# Reading a minibinder's interface with RimI

The target is RimI, the ribosomal protein S18 acetylase from Eubacteriales, and the binder is a helical, 93-residue minibinder. Every structure here is computer-generated, and every effect on binding is predicted from those models rather than measured.

Target sequence: MIIKKATGDDLQEILDLQYMAYQSEAKLFNDPDIPPLKQTLPEVYSEYEKGILLKALNEDGKIVGSVRAVCNDDTAYIGKLIVHPDWQRKGIGTRLLLEIEQLCQRERCELFTSTRSTGNIKLYERLGYVSFKETAVNDELRFVYLEKSCR

Starting design: HNYSPNMKIFLQVLPDNIAEQFLKIIDKYGALEEFEEALELLHQSRESNDPEERARLKAEALSKIDEIIAGMTKAEKEVMDKAVVIYLNFLMF

The predicted pose of the binder on its target:
Amino acid sequence: MIIKKATGDDLQEILDLQYMAYQSEAKLFNDPDIPPLKQTLPEVYSEYEKGILLKALNEDGKIVGSVRAVCNDDTAYIGKLIVHPDWQRKGIGTRLLLEIEQLCQRERCELFTSTRSTGNIKLYERLGYVSFKETAVNDELRFVYLEKSCR
Amino acid sequence: HNYSPNMKIFLQVLPDNIAEQFLKIIDKYGALEEFEEALELLHQSRESNDPEERARLKAEALSKIDEIIAGMTKAEKEVMDKAVVIYLNFLMF
């Protein structure tokens, strides 16, 4: 498995993977219309231009994972950590997260996930993230924010 | 202050120092109502299932934000840009 920066030619494959990976979250939230399932290719391209996108490749050269970040002076804002359902629990998410933390070179890393996404929360905590706030998205969905010193 | 629901969420997602600086700038230019209108358009875009409507609403919101910040100093624009990026990451997760 190889982790590299995505190129513009990768963005459609990453978006297709995103649609597949977020099906379980849509079911968990009881909402088939969550933003990651509605994102368009031009919008992914905009994120690609503003930030850093990584891809994880299997031995056949297919994209099986991705992660994104946007950075300000002191903080990396990490999001859209996705792994193909058939490739989960093989350390790909951990590798992607650690690699983008390293590339961003910021003092602090921040991310968020649904309070119901207990598997995601446990992963982030194992990697040194600590929850520091919650925000309601709507009556049914809350996000927990987690942070880590990434120096 | 009695902020709109979208503005309350906007301020909650920001680091405290950025939220404080943002509020100072918005007060300086008297732009609170205009900015709340832009946030409402972003919320409507997020909620729409029509790709064309989403794109139009998002473009309208970002254009309104560009108009709001156009006369600001470079340092003020940097604060506003940071705040909007942080919020868009939250809103469009």

The binder's fifth helix lies against the target's strands: V85 meets target V70, I86 meets target Y77, and F90 rests on target T135, V137 and F143. At the binder's tip, F93 sits among nonpolar target residues, including P35, P36 and F112. Binder R46, S48 and R54 hydrogen-bond to target K38, while helix 1 reaches target K133.

Each step is compared with the working design, the best variant up to that point.

## 1. E78K

Could E78K cost the binder some of its grip?

Prediction: No, the grip stays about as before. In helix 5, E78 has no steady partner, whereas lysine forms a salt bridge with target D73. Surface charge pairs compete with water, which may be why this one adds little. The starting design remains the working design.

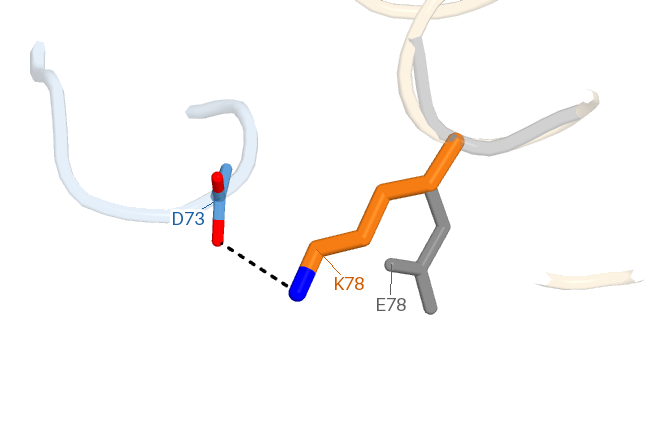
E78K near target D73, with the old side chain in gray, the new one in orange and target residues in blue. The close-ups each come from a single predicted structure, whose polar contacts are dashed; the description keeps to bonds found in a majority of the models.

## 2. K58S and F93Y

Do K58S and F93Y together weaken or strengthen binding?

Prediction: They strengthen it greatly. In helix 4, K58 has no lasting contact, but the smaller serine hydrogen-bonds to target T40 and fits against target E43. At the tip, tyrosine keeps phenylalanine's contacts with target I34, P35, P36 and F143, trades F112 for L141, and loses a backbone hydrogen bond to K80.

The whole binder also shifts. Helix 1 leaves target K133 and Y145, while binder P15, N17 and I18 engage target Y77, D73 and N72. Neither mutation can be credited alone, and both carry forward.

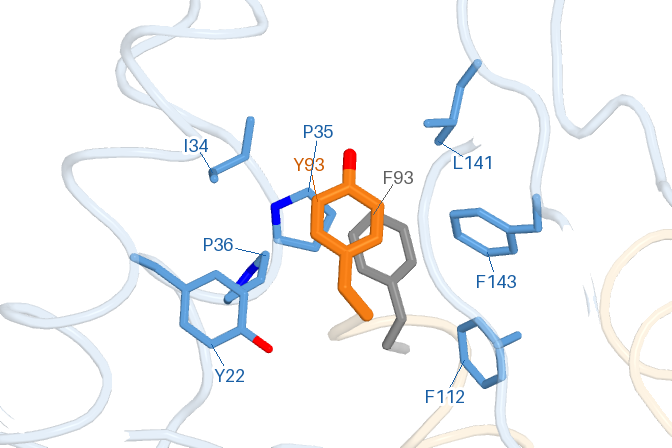
F93Y among target Y22, I34, P35, P36, F112, L141 and F143.

## 3. N17H and A55L

Does the variant with N17H and A55L retain, exceed or fall short of the working design's binding?

Prediction: It falls short. In helix 2, histidine keeps asparagine's hydrogen bond to target D73 and adds one to N72. In helix 4, leucine rests on target P42, which alanine only grazes. These contacts don't explain the decline, and both mutations are dropped.

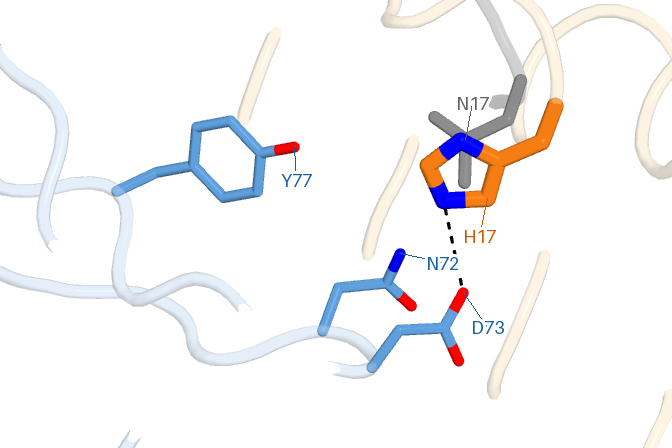
N17H beside target N72, D73 and Y77.

## 4. R54I

Does the R54I variant bind less well than the working design?

Prediction: Yes, far less well. Either side chain at this helix 4 position leans on target K38, but contacts change further along: binder A59 leaves target P42, and binder D66 loses its salt bridge to target K50. Despite some gains elsewhere, the branched isoleucine may seat the helix less favorably. R54 stays.

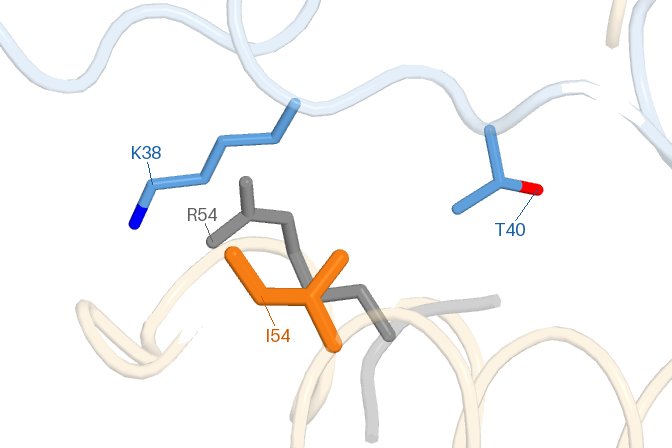
R54I next to target K38 and T40.

## 5. K82V

If we swap in K82V, does the binder hold on any differently?

Prediction: Yes, it holds on better. From helix 5, lysine touches and hydrogen-bonds to target N72. Valine gives up that bond but nestles against target V70, N72 and Y77. A compact nonpolar group seems to suit this strand surface, even though binder N17 loses its bond to target D73 and binder I86 parts from target V70. The working design takes V82.

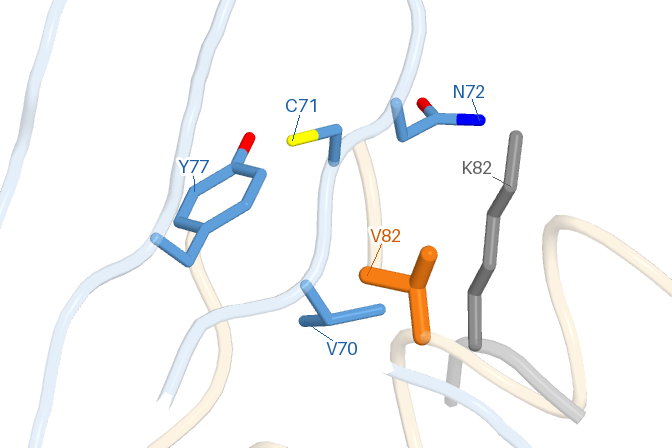
K82V against target V70, C71, N72 and Y77.

## 6. I18A

Could I18A loosen the binder's grip?

Prediction: No, the grip is much the same. Trimming this helix 2 side chain removes its contact with target N72 and leaves no steady replacement, which suggests that the contact contributes little. The working design keeps I18.

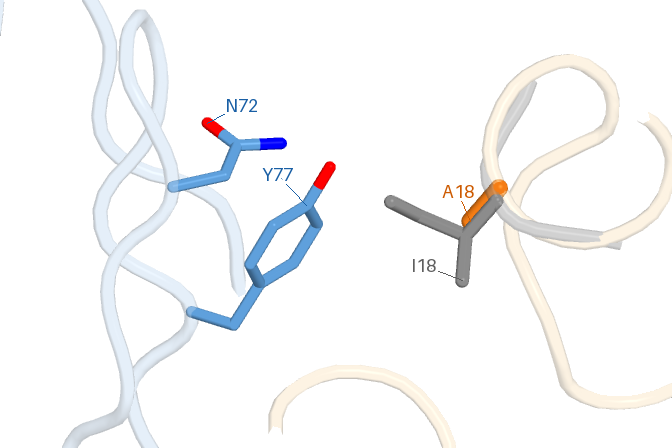
I18A near target N72 and Y77.

## 7. D81W

Does D81W weaken or strengthen binding?

Prediction: Neither; it's about steady. In helix 5, aspartate forms a salt bridge with target K50. Tryptophan still lies against that lysine, but the bridge disappears, as does the one from binder D66. Packing by the broad ring may offset those losses. D81 is kept.

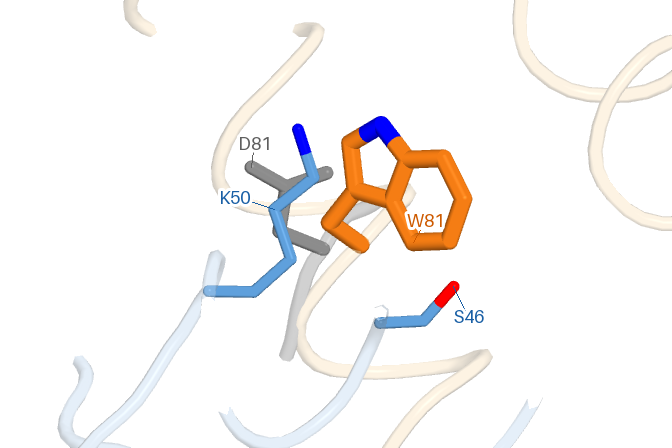
D81W beside target S46 and K50.

## 8. R46W and A55V

With R46W and A55V, does binding match, exceed or fall short of the working design's?

Prediction: It roughly matches. In helix 3, tryptophan preserves arginine's backbone hydrogen bond to target K38 and adds a bond to E43. Valine at binder position 55 touches target T40 as well as alanine's partner, P42. The added contacts bring no clear benefit, and neither mutation carries forward.

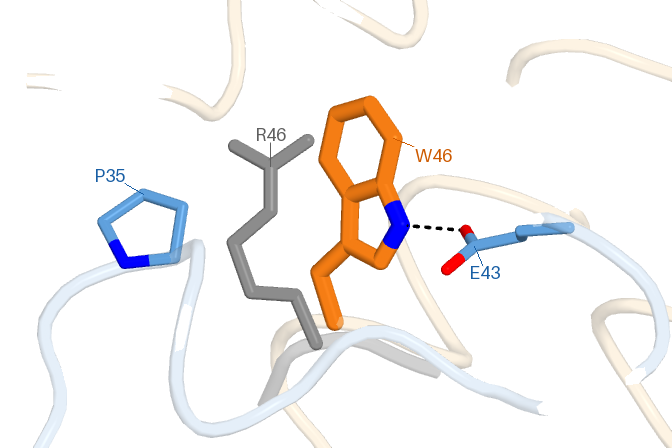
R46W near target P35 and E43.

## 9. E47Q and Y93I

Does the variant with E47Q and Y93I bind less well?

Prediction: No, about as well. Binder position 47, in helix 3, only brushes target K38 with either residue. At the tip, isoleucine exchanges tyrosine's contacts with target F29, I34, P35, P36 and L141 for F112. An aromatic ring therefore seems dispensable there, at least in this pairing. The working design is unchanged.

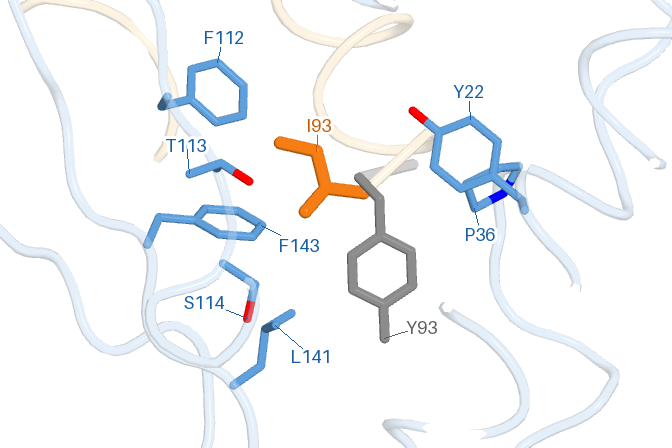
Y93I among target Y22, P36, F112, L141 and F143.

## 10. P15L and A55F

If we swap in P15L and A55F, does the binder's hold change?

Prediction: Not really. In the loop after helix 1, proline rests on target Y77, while leucine reaches target E110 and F132 instead. Phenylalanine at binder position 55 keeps target P42 and adds L41, but binder I18 slips off target N72. Gains and losses may cancel, and neither mutation is adopted.

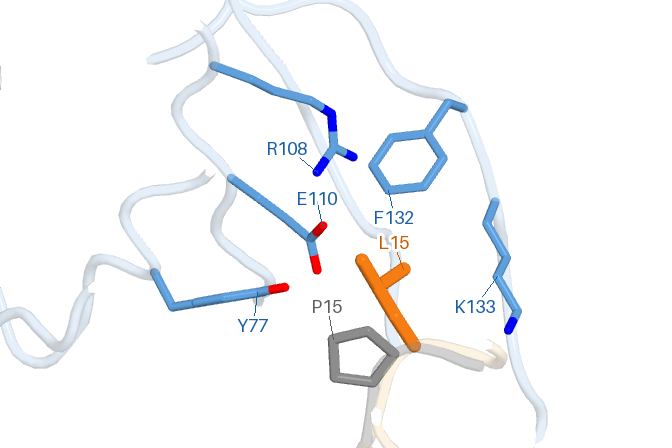
P15L with target Y77, R108, E110, F132 and K133.

## 11. A59E

Could A59E cost the binder some grip?

Prediction: No, it stays about the same. Alanine and glutamate both touch target P42 from helix 4. The new charge finds no partner on the target, which may explain why it brings no advantage. A59 remains.

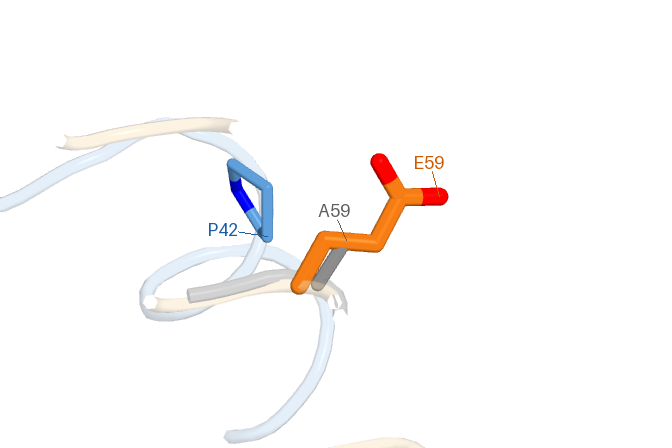
A59E next to target P42.

## 12. I69W

Does I69W make binding weaker or stronger?

Prediction: Neither, to any clear degree. Isoleucine in helix 4 only skims target K50, and the much larger tryptophan does no more, so this position probably lies at the rim of the interface. The working design keeps I69.

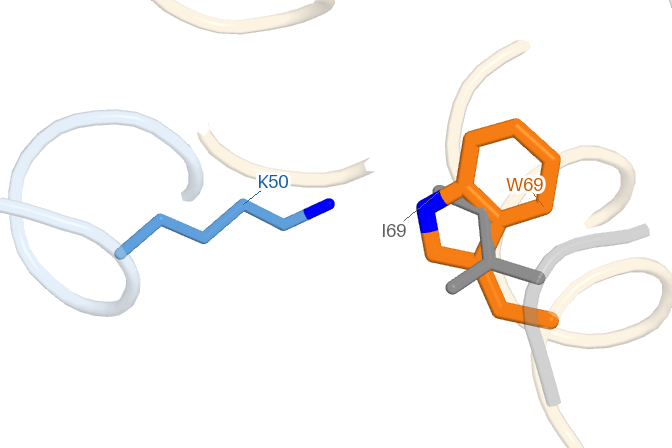
I69W near target K50.

## 13. E47W

Does E47W retain, exceed or fall short of the working design's binding?

Prediction: It retains it. Like glutamate and the earlier glutamine, tryptophan scarcely reaches target K38. Neither charge nor size appears to matter much at this spot, and binder E47 stays.

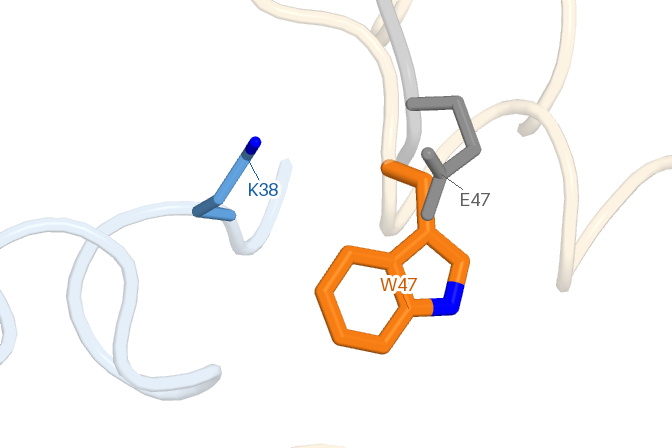
Binder mutation E47W near target K38.

## 14. L62Y

Does the L62Y variant bind less well than the working design?

Prediction: Yes, by a wide margin. Leucine in helix 4 fits against P42, E43 and S46 on a target helix. Tyrosine loses the P42 contact, and the salt bridge between binder D66 and target K50 breaks. The longer, rigid side chain probably fits poorly between the helices. The broken bridge alone is an unlikely cause, since D81W also loses it without a clear predicted cost. L62 is kept.

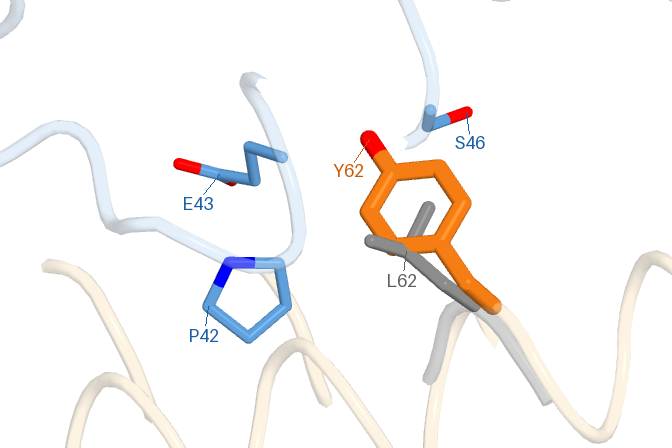
L62Y against target P42, E43 and S46.

## 15. M92S

If we swap in M92S, does the binder hold on any differently?

Prediction: Yes, its hold improves. Methionine in the binder's tail lies against target P35, P36 and Q39. Serine leaves the prolines, stays against Q39, and hydrogen-bonds to target Q39 and K80, suggesting that a small polar group suits this site better. Elsewhere, binder S58 gains a hydrogen bond to target E43, and binder N89 replaces F90 against target F112. S92 joins the working design.

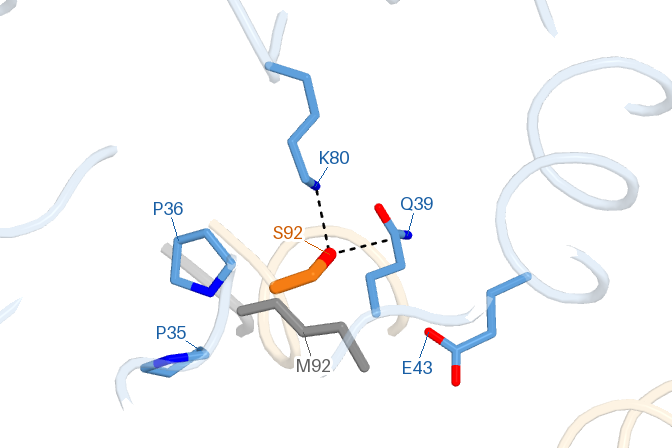
M92S among target P35, P36, Q39, E43 and K80.

## 16. F90Y

Could F90Y cost the binder any of its grip?

Prediction: No, the grip is essentially unchanged. Both rings reach from helix 5 onto target V137 and F143, and tyrosine's hydroxyl adds no hydrogen bond to the target. F90 stays.

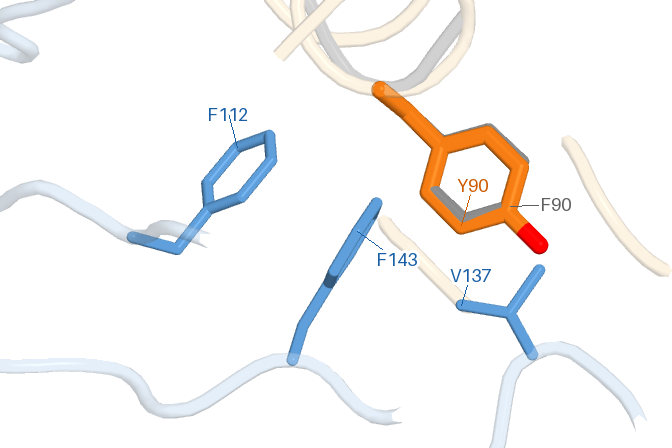
F90Y beside target F112, V137 and F143.

## What RimI wants from a binder

The best design overall comes from step 15 and carries K58S, K82V, M92S and F93Y. It is predicted to bind far better than the start, with a confidently modelled interface.

Final design: HNYSPNMKIFLQVLPDNIAEQFLKIIDKYGALEEFEEALELLHQSRESNDPEERARLSAEALSKIDEIIAGMTKAEKEVMDVAVVIYLNFLSY

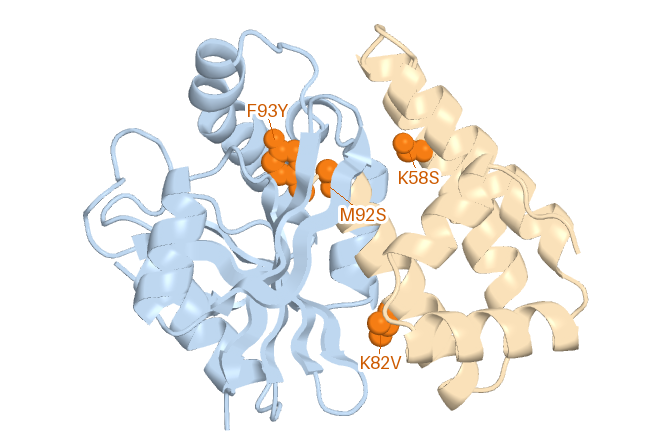
The final complex, with the target in pale blue, the binder in pale orange and side chains that differ from the start as orange spheres.

Along the target's T40 to S46 stretch, the predictions favor a close fit from binder helix 4: leucine at 62, arginine retained at 54, and a small hydrogen-bonding serine at 58, though that serine is only assessed together with F93Y. On the target's strands, they favor nonpolar packing from helix 5, with compact V82 joining V85 and I86 over target V70 and Y77, and either phenylalanine or tyrosine at binder position 90.

In the binder's tail, the predictions favor serine at 92 for its bonds to target Q39 and K80. Y93 sits among target rings and prolines and hydrogen-bonds to target E25, although isoleucine appears tolerable there.

The changes to avoid, by these predictions, are R54I, L62Y and the combination of N17H with A55L. Extra bulk at peripheral binder positions 47 and 69, or a new salt bridge from position 78, is expected to add little.